The target was a helix-turn-helix transcriptional regulator from Vibrio, or possibly one domain of it: MLVNQNPKGGFGYLFPELTEKQYFVLMHFSNGTAIQQIANMSGVSEPAIRKQMDAIRTKYDCASSSDLRSIYISRTNTAIGEAIFHLMPIK

The starting design was an 88-residue minibinder: MSEEESLSELEELEILLIIYYARLSSNYRVLQKELEKLAKKMEENGSSPKDEKSMKLAQRVLFEAEERQERARRMIKEVREMMREMRQ

Modelled complex:
Amino acid sequence: MLVNQNPKGGFGYLFPELTEKQYFVLMHFSNGTAIQQIANMSGVSEPAIRKQMDAIRTKYDCASSSDLRSIYISRTNTAIGEAIFHLMPIK
Amino acid sequence: MSEEESLSELEELEILLIIYYARLSSNYRVLQKELEKLAKKMEENGSSPKDEKSMKLAQRVLFEAEERQERARRMIKEVREMMREMRQ
Repeated sequence: MLVNQNPKGGFGYLFPELTEKQYFVLMHFSNGTAIQQIANMSGVSEPAIRKQMDAIRTKYDCASSSDLRSIYISRTNTAIGEAIFHLMPIK
Repeated sequence: MSEEESLSELEELEILLIIYYARLSSNYRVLQKELEKLAKKMEENGSSPKDEKSMKLAQRVLFEAEERQERARRMIKEVREMMREMRQ
């Protein structure tokens, strides 16, 4: 049997360093979801989410949470652009 | 592939490109606002090594975002030209 190549779903494959929980946190944060709301959705405290954000920042050597949003936007738009480029009828 | 299938694929591609360009434009505004907010913070409070690192990243990502918008505009122009030629 073949293993699922994108177990996190969505853009999770662009962030192989992250656990499923960490990708969930990054994705929602980058799309503008408040930390309190992410905590509520996850069934944990706000400090627990902030600890996950700290771990993510360390993995990407980022100085702030705003930097994480920039990385998310850059990687996802690069991937979308590459997919569309392969659809262009240049040949 | 028939001309009908080729034109339909180009029409779908144009729609995808327009949606992609809208996403790029929205993201560009977010990135621009984040850079402006950081610049104001550094001007008011003095810059730190952390702020300077974030500024370098923000500037690079914003430059990349501008390049993506330009490339998307070119792809839209190319697709529209192809469709115009097929409709003649």

The site ran along a mostly helical stretch of the target, from D61 to P89. One end was polar and charged (D61, S66, D67, R69), the middle mixed I73 with small polar side chains (S70, S74, T76, N77, T78), and the other end was hydrophobic (I80, I84, F85, L87, M88, P89). Both of the binder's helices lay along this stretch.

All structures and effects described here were computed, and none was confirmed by experiment. Each step made one mutation in the template, the best binder up to that point, and only a mutation that improved on the template was carried forward.

Step 1, K53Q, left predicted affinity about the same. In the binder's second helix, K53 had formed a salt bridge with target D61 and a hydrogen bond to its backbone. The neutral glutamine only grazed that residue, which suggested that this charge pair at the edge of the site contributed little.

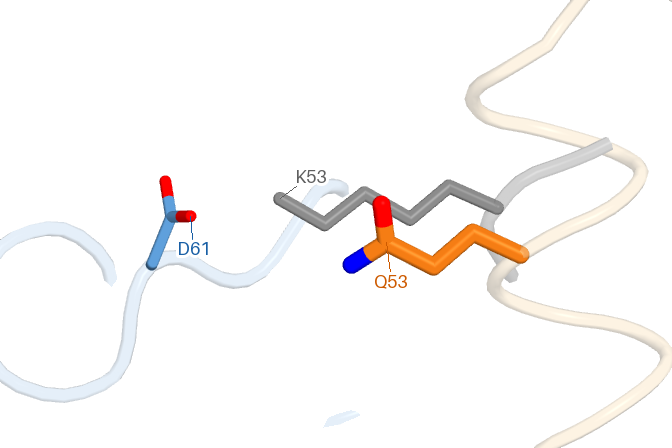
K53Q beside target D61, with the old side chain in gray, the new one in orange and the target in blue. Each close-up shows one of several predicted models, with close polar atoms joined by dashes; only those that persist from model to model count as bonds in the text.

In step 2, Y20F increased predicted affinity and gave a new template. The tyrosine, in the first helix, had hydrogen-bonded to the backbone of target N77 while resting against I80, G81 and I84. Phenylalanine gave up the bond but touched all four residues and reached target F85 as well. Binder L17 and R68 also gained contact with F85, and binder V61 with target I73. Removing the hydroxyl probably let the ring settle more comfortably into a largely nonpolar patch.

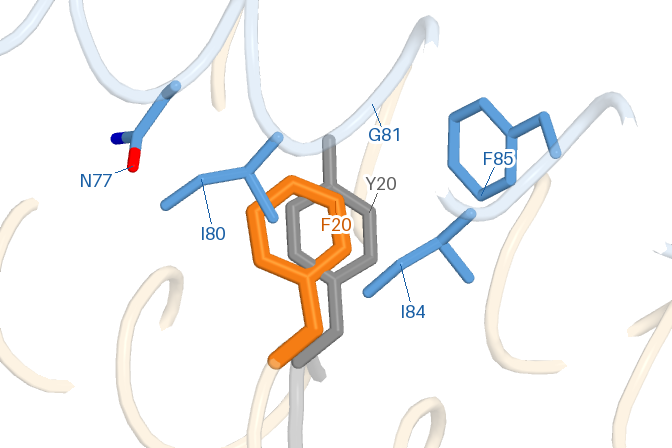
Y20F among target N77, I80, G81, I84 and F85.

R23F, in step 3, was predicted to be severely damaging and was discarded. One turn along from binder F20, the arginine had hydrogen-bonded to target T76 and N77 and leaned on I80. Phenylalanine retained only the I80 contact. Binder L16 picked up target I84, but binder F20, L57 and V61 parted from target N77, S70 and I73, respectively. A ring with no hydrogen-bond donors apparently could not serve the polar middle of the site.

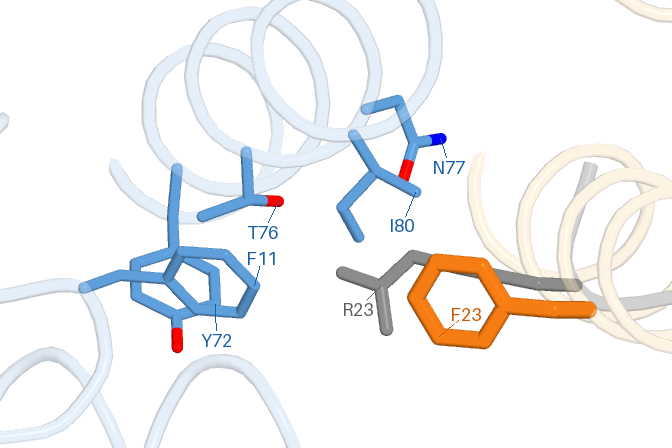
R23F with target F11, Y72, T76, N77 and I80.

Step 4 introduced L13F, which was predicted to be tolerated, without a gain. Leucine in the first helix had lain against target L87 and M88, whereas phenylalanine met I84, L87 and P89. The larger side chain seemed to trade one set of hydrophobic contacts for another of similar worth, and the template kept leucine.

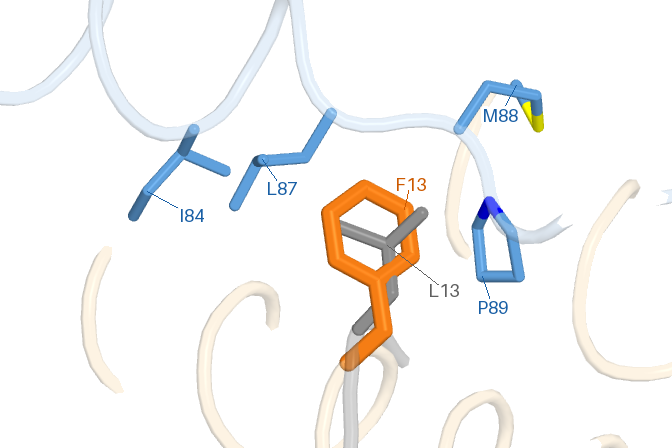
L13F near target I84, L87, M88 and P89.

In step 5, L17A was predicted to be harmless. Shortening this first-helix side chain removed its contacts with target I84 and F85. Binder L13 and E78 also lost target M88, and binder R68 lost target F85, while binder M75 gained target I84. The contacts did not readily explain why so much lost packing cost so little.

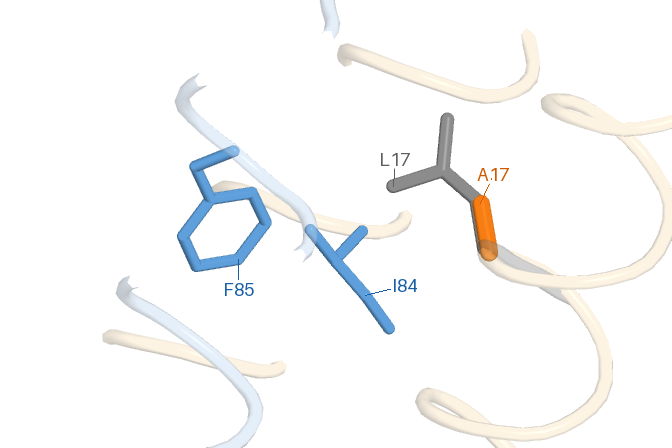
L17A alongside target I84 and F85.

Step 6, A58K, was predicted to stabilize the complex and joined Y20F in the template. Alanine in the second helix had scarcely reached target S70. The much longer lysine made a hydrogen bond to target S66 and a salt bridge with D67, and binder E34 gained packing against S66 too. The likely benefit was that a nearly idle position now placed a positive charge beside an acidic target side chain.

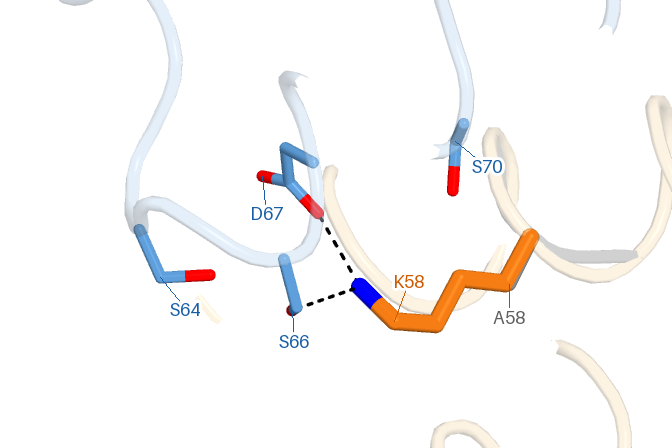
A58K with target S64, S66, D67 and S70.

With F20V in step 7, predicted affinity decreased, so phenylalanine stayed. Its ring had spanned target N77, I80, G81, I84 and F85, but valine reached only the two isoleucines. Binder L17 also lost target I84 and F85, and binder R23 lost its bond to target T76. New contacts from binder L16 and K58 did not make up the difference. Taken with the tyrosine result, this suggested that position 20 needed a broad surface as well as nonpolar character.

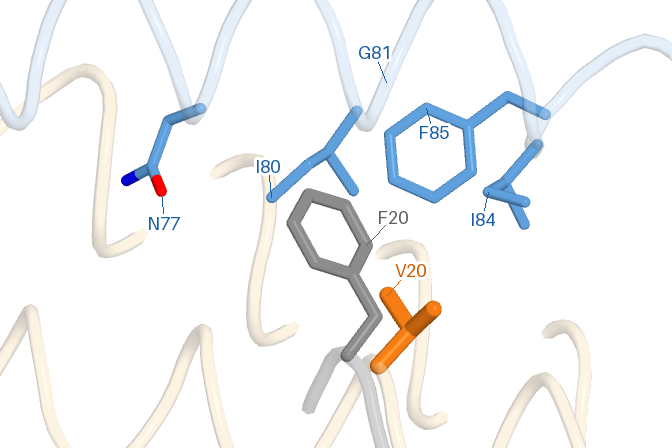
F20V among target N77, I80, G81, I84 and F85.

Step 8, L35M, made no appreciable difference to predicted affinity. Neither side chain at this first-helix position held a lasting contact with the target, so exchanging one hydrophobic residue for another had little evident way to affect the interface.

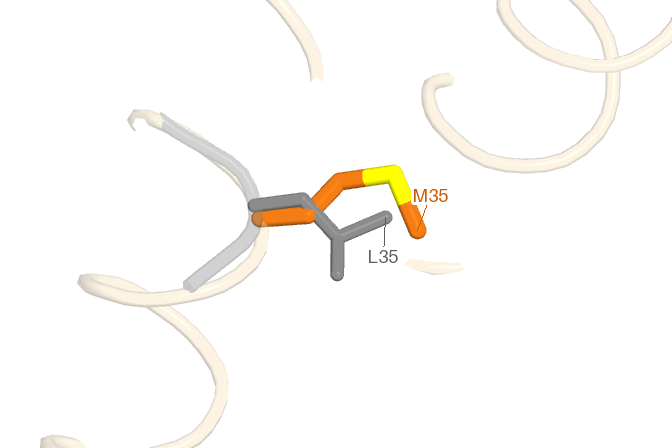
L35M, with no target residue near enough to be drawn.

M83I, in step 9, was predicted to be tolerated. The position lay near the end of the second helix, where neither the flexible methionine nor the branched isoleucine engaged the target consistently, although neighboring binder M82 touched target P89. In a helix, adjacent side chains point in quite different directions.

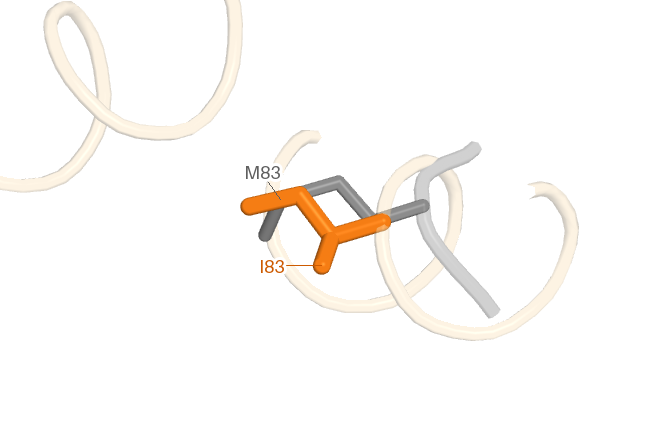
M83I, shown without target residues because none lay close by.

Step 10 made R23V, which was predicted to be harmful and was not kept. Valine merely brushed target N77, giving up the arginine's hydrogen bonds to T76 and N77 and its packing against I80. As with R23F, binder F20 lost target N77 and binder V61 lost target I73, though here binder M82 gained target K91. Both a large and a small hydrophobic replacement had now fared worse, pointing to a need for arginine's combination of reach and hydrogen bonding.

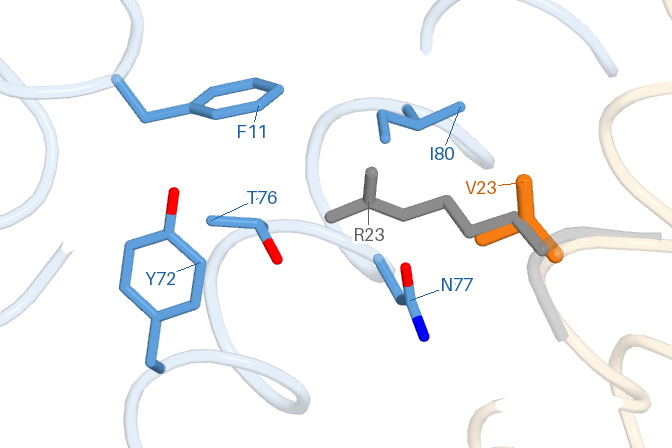
R23V with target F11, Y72, T76, N77 and I80.

In step 11, V30T left predicted affinity essentially unchanged. Valine in the first helix had only skimmed target R69, and the similarly shaped threonine did the same. Its added hydroxyl found no steady partner on the target.

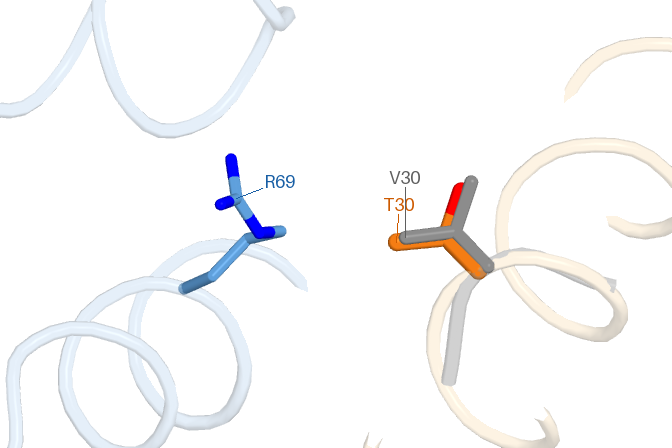
V30T beside target R69.

K53A was predicted to be harmless in step 12. Alanine lost both the salt bridge and the backbone hydrogen bond to target D61, and formed nothing in their place. This agreed with K53Q and strengthened the inference that the pair was dispensable. Salt bridges at an interface rim often add little, because water solvates both charges well when they are apart.

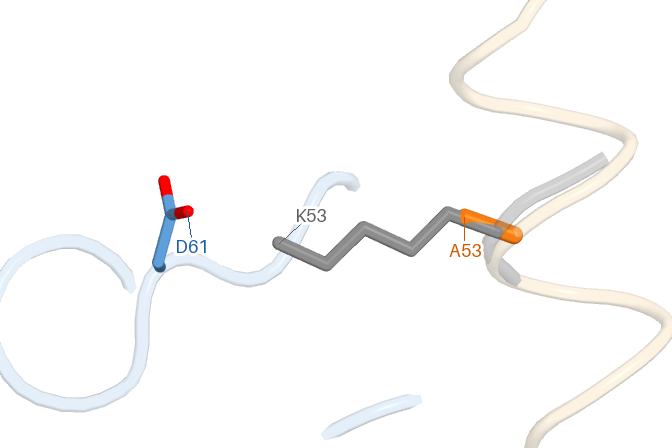
K53A beside target D61.

Step 13, M75Q, was predicted to be neutral. Methionine in the second helix had rested against target F85 and M88, and glutamine preserved both contacts. A side chain of similar length seemed sufficient here, even with a polar tip.

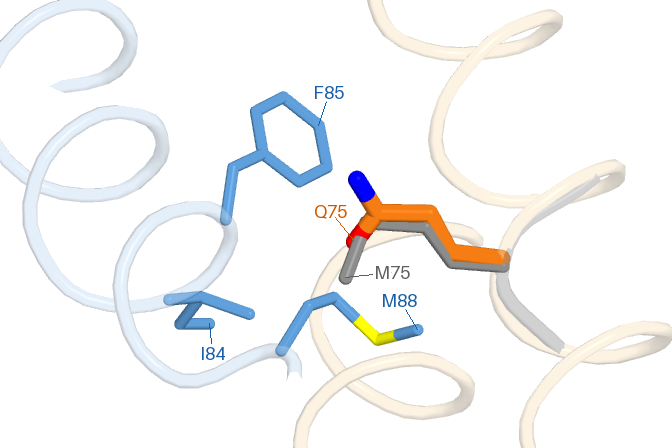
M75Q near target I84, F85 and M88.

After E44R in step 14, predicted affinity stayed about level. The mutation reversed a charge late in the first helix, but neither residue had a stable partner on the target. Compared with A58K, it suggested that added positive charge mattered only where it was suitably placed.

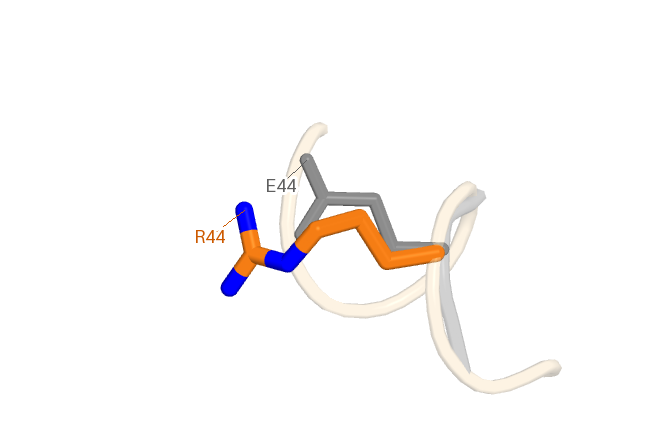
E44R, with no target residue within drawing range.

Step 15 brought L38V, which was predicted to be tolerated. Neither leucine nor the smaller valine made persistent contact with the target from this first-helix position. Binder K58 gained some packing against target S66, but no clear benefit followed and the template was unchanged.

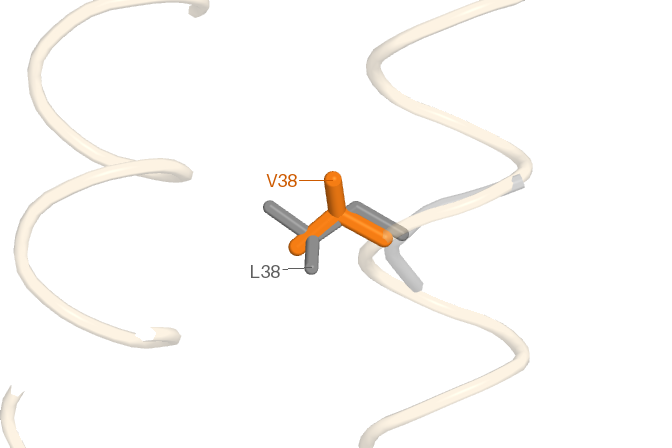
L38V, with the target too distant to be drawn.

R68K, in step 16, had little effect on predicted affinity. Arginine in the second helix had lain against target N77, T78 and F85 and hydrogen-bonded to T78. Lysine kept the positive charge and the N77 and F85 contacts but let go of T78, so that hydrogen bond appeared to be of minor importance.

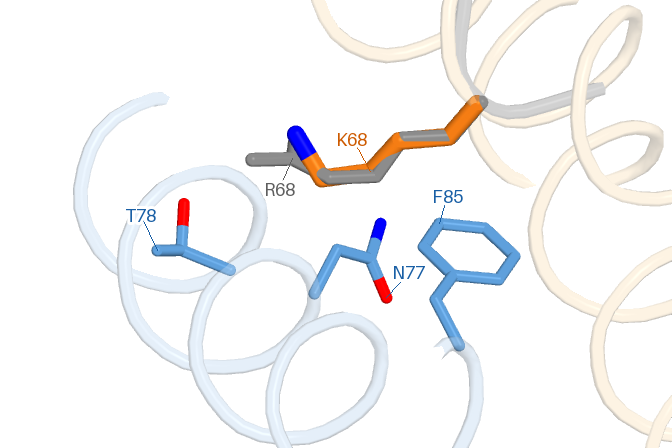
R68K with target N77, T78 and F85.

In step 17, S6F was predicted to be neither helpful nor harmful. Serine near the start of the first helix had no regular partner on the target, while phenylalanine reached target P89, I90 and K91. These residues formed the very end of the target chain, where mobility may have limited the value of extra packing.

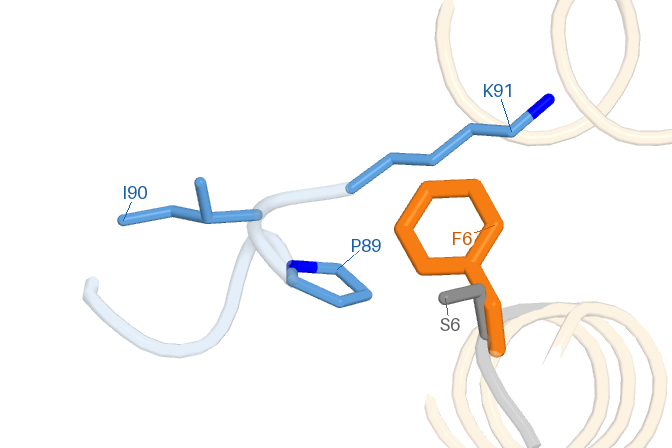
S6F alongside target P89, I90 and K91.

Step 18, V61W, was predicted to destabilize the complex greatly and was rejected. Valine in the second helix had fitted against target S70, I73 and S74, whereas tryptophan met D67, S70 and I71. Farther away, binder L17 and F20 lost target F85, and binder N27 lost its hydrogen bond to target N77. The bulky ring probably did not fit where the helices approached closely, and shifted the binder enough to disturb distant contacts.

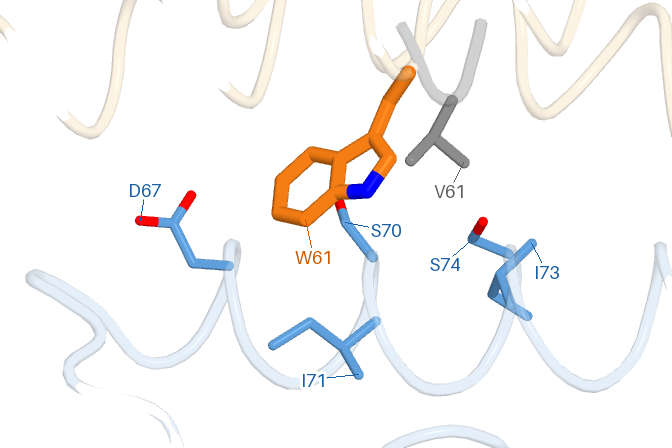
V61W among target D67, S70, I71, I73 and S74.

The best design overall carried Y20F and A58K, with a confidently modelled interface and higher predicted affinity than the start: MSEEESLSELEELEILLIIFYARLSSNYRVLQKELEKLAKKMEENGSSPKDEKSMKLKQRVLFEAEERQERARRMIKEVREMMREMRQ

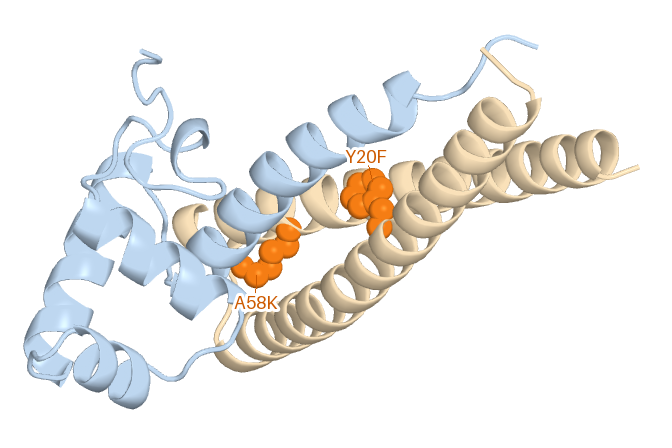
The whole final complex, with the target in pale blue, the binder in pale orange and the changed side chains, F20 and K58, as orange spheres.

Against this target, the predictions favored a binder that matched the changing chemistry along the site. Binder position 20 did best with a broad nonpolar ring over target I80, G81, I84 and F85, and position 23 with an arginine able to hydrogen-bond to target T76 and N77. At position 61, a compact valine suited the surface around target S70, I73 and S74, while position 58 benefited from a lysine reaching target S66 and D67.

The predictions were forgiving of the single substitutions tried at binder positions 13, 17, 53, 68 and 75, despite their visible contacts. They offered no reward for extra packing against the target's tail or for changes that stayed clear of the interface. What they argued against was shrinking the ring at binder position 20, replacing the arginine at 23 with a hydrophobic residue, and crowding position 61 with a bulky side chain.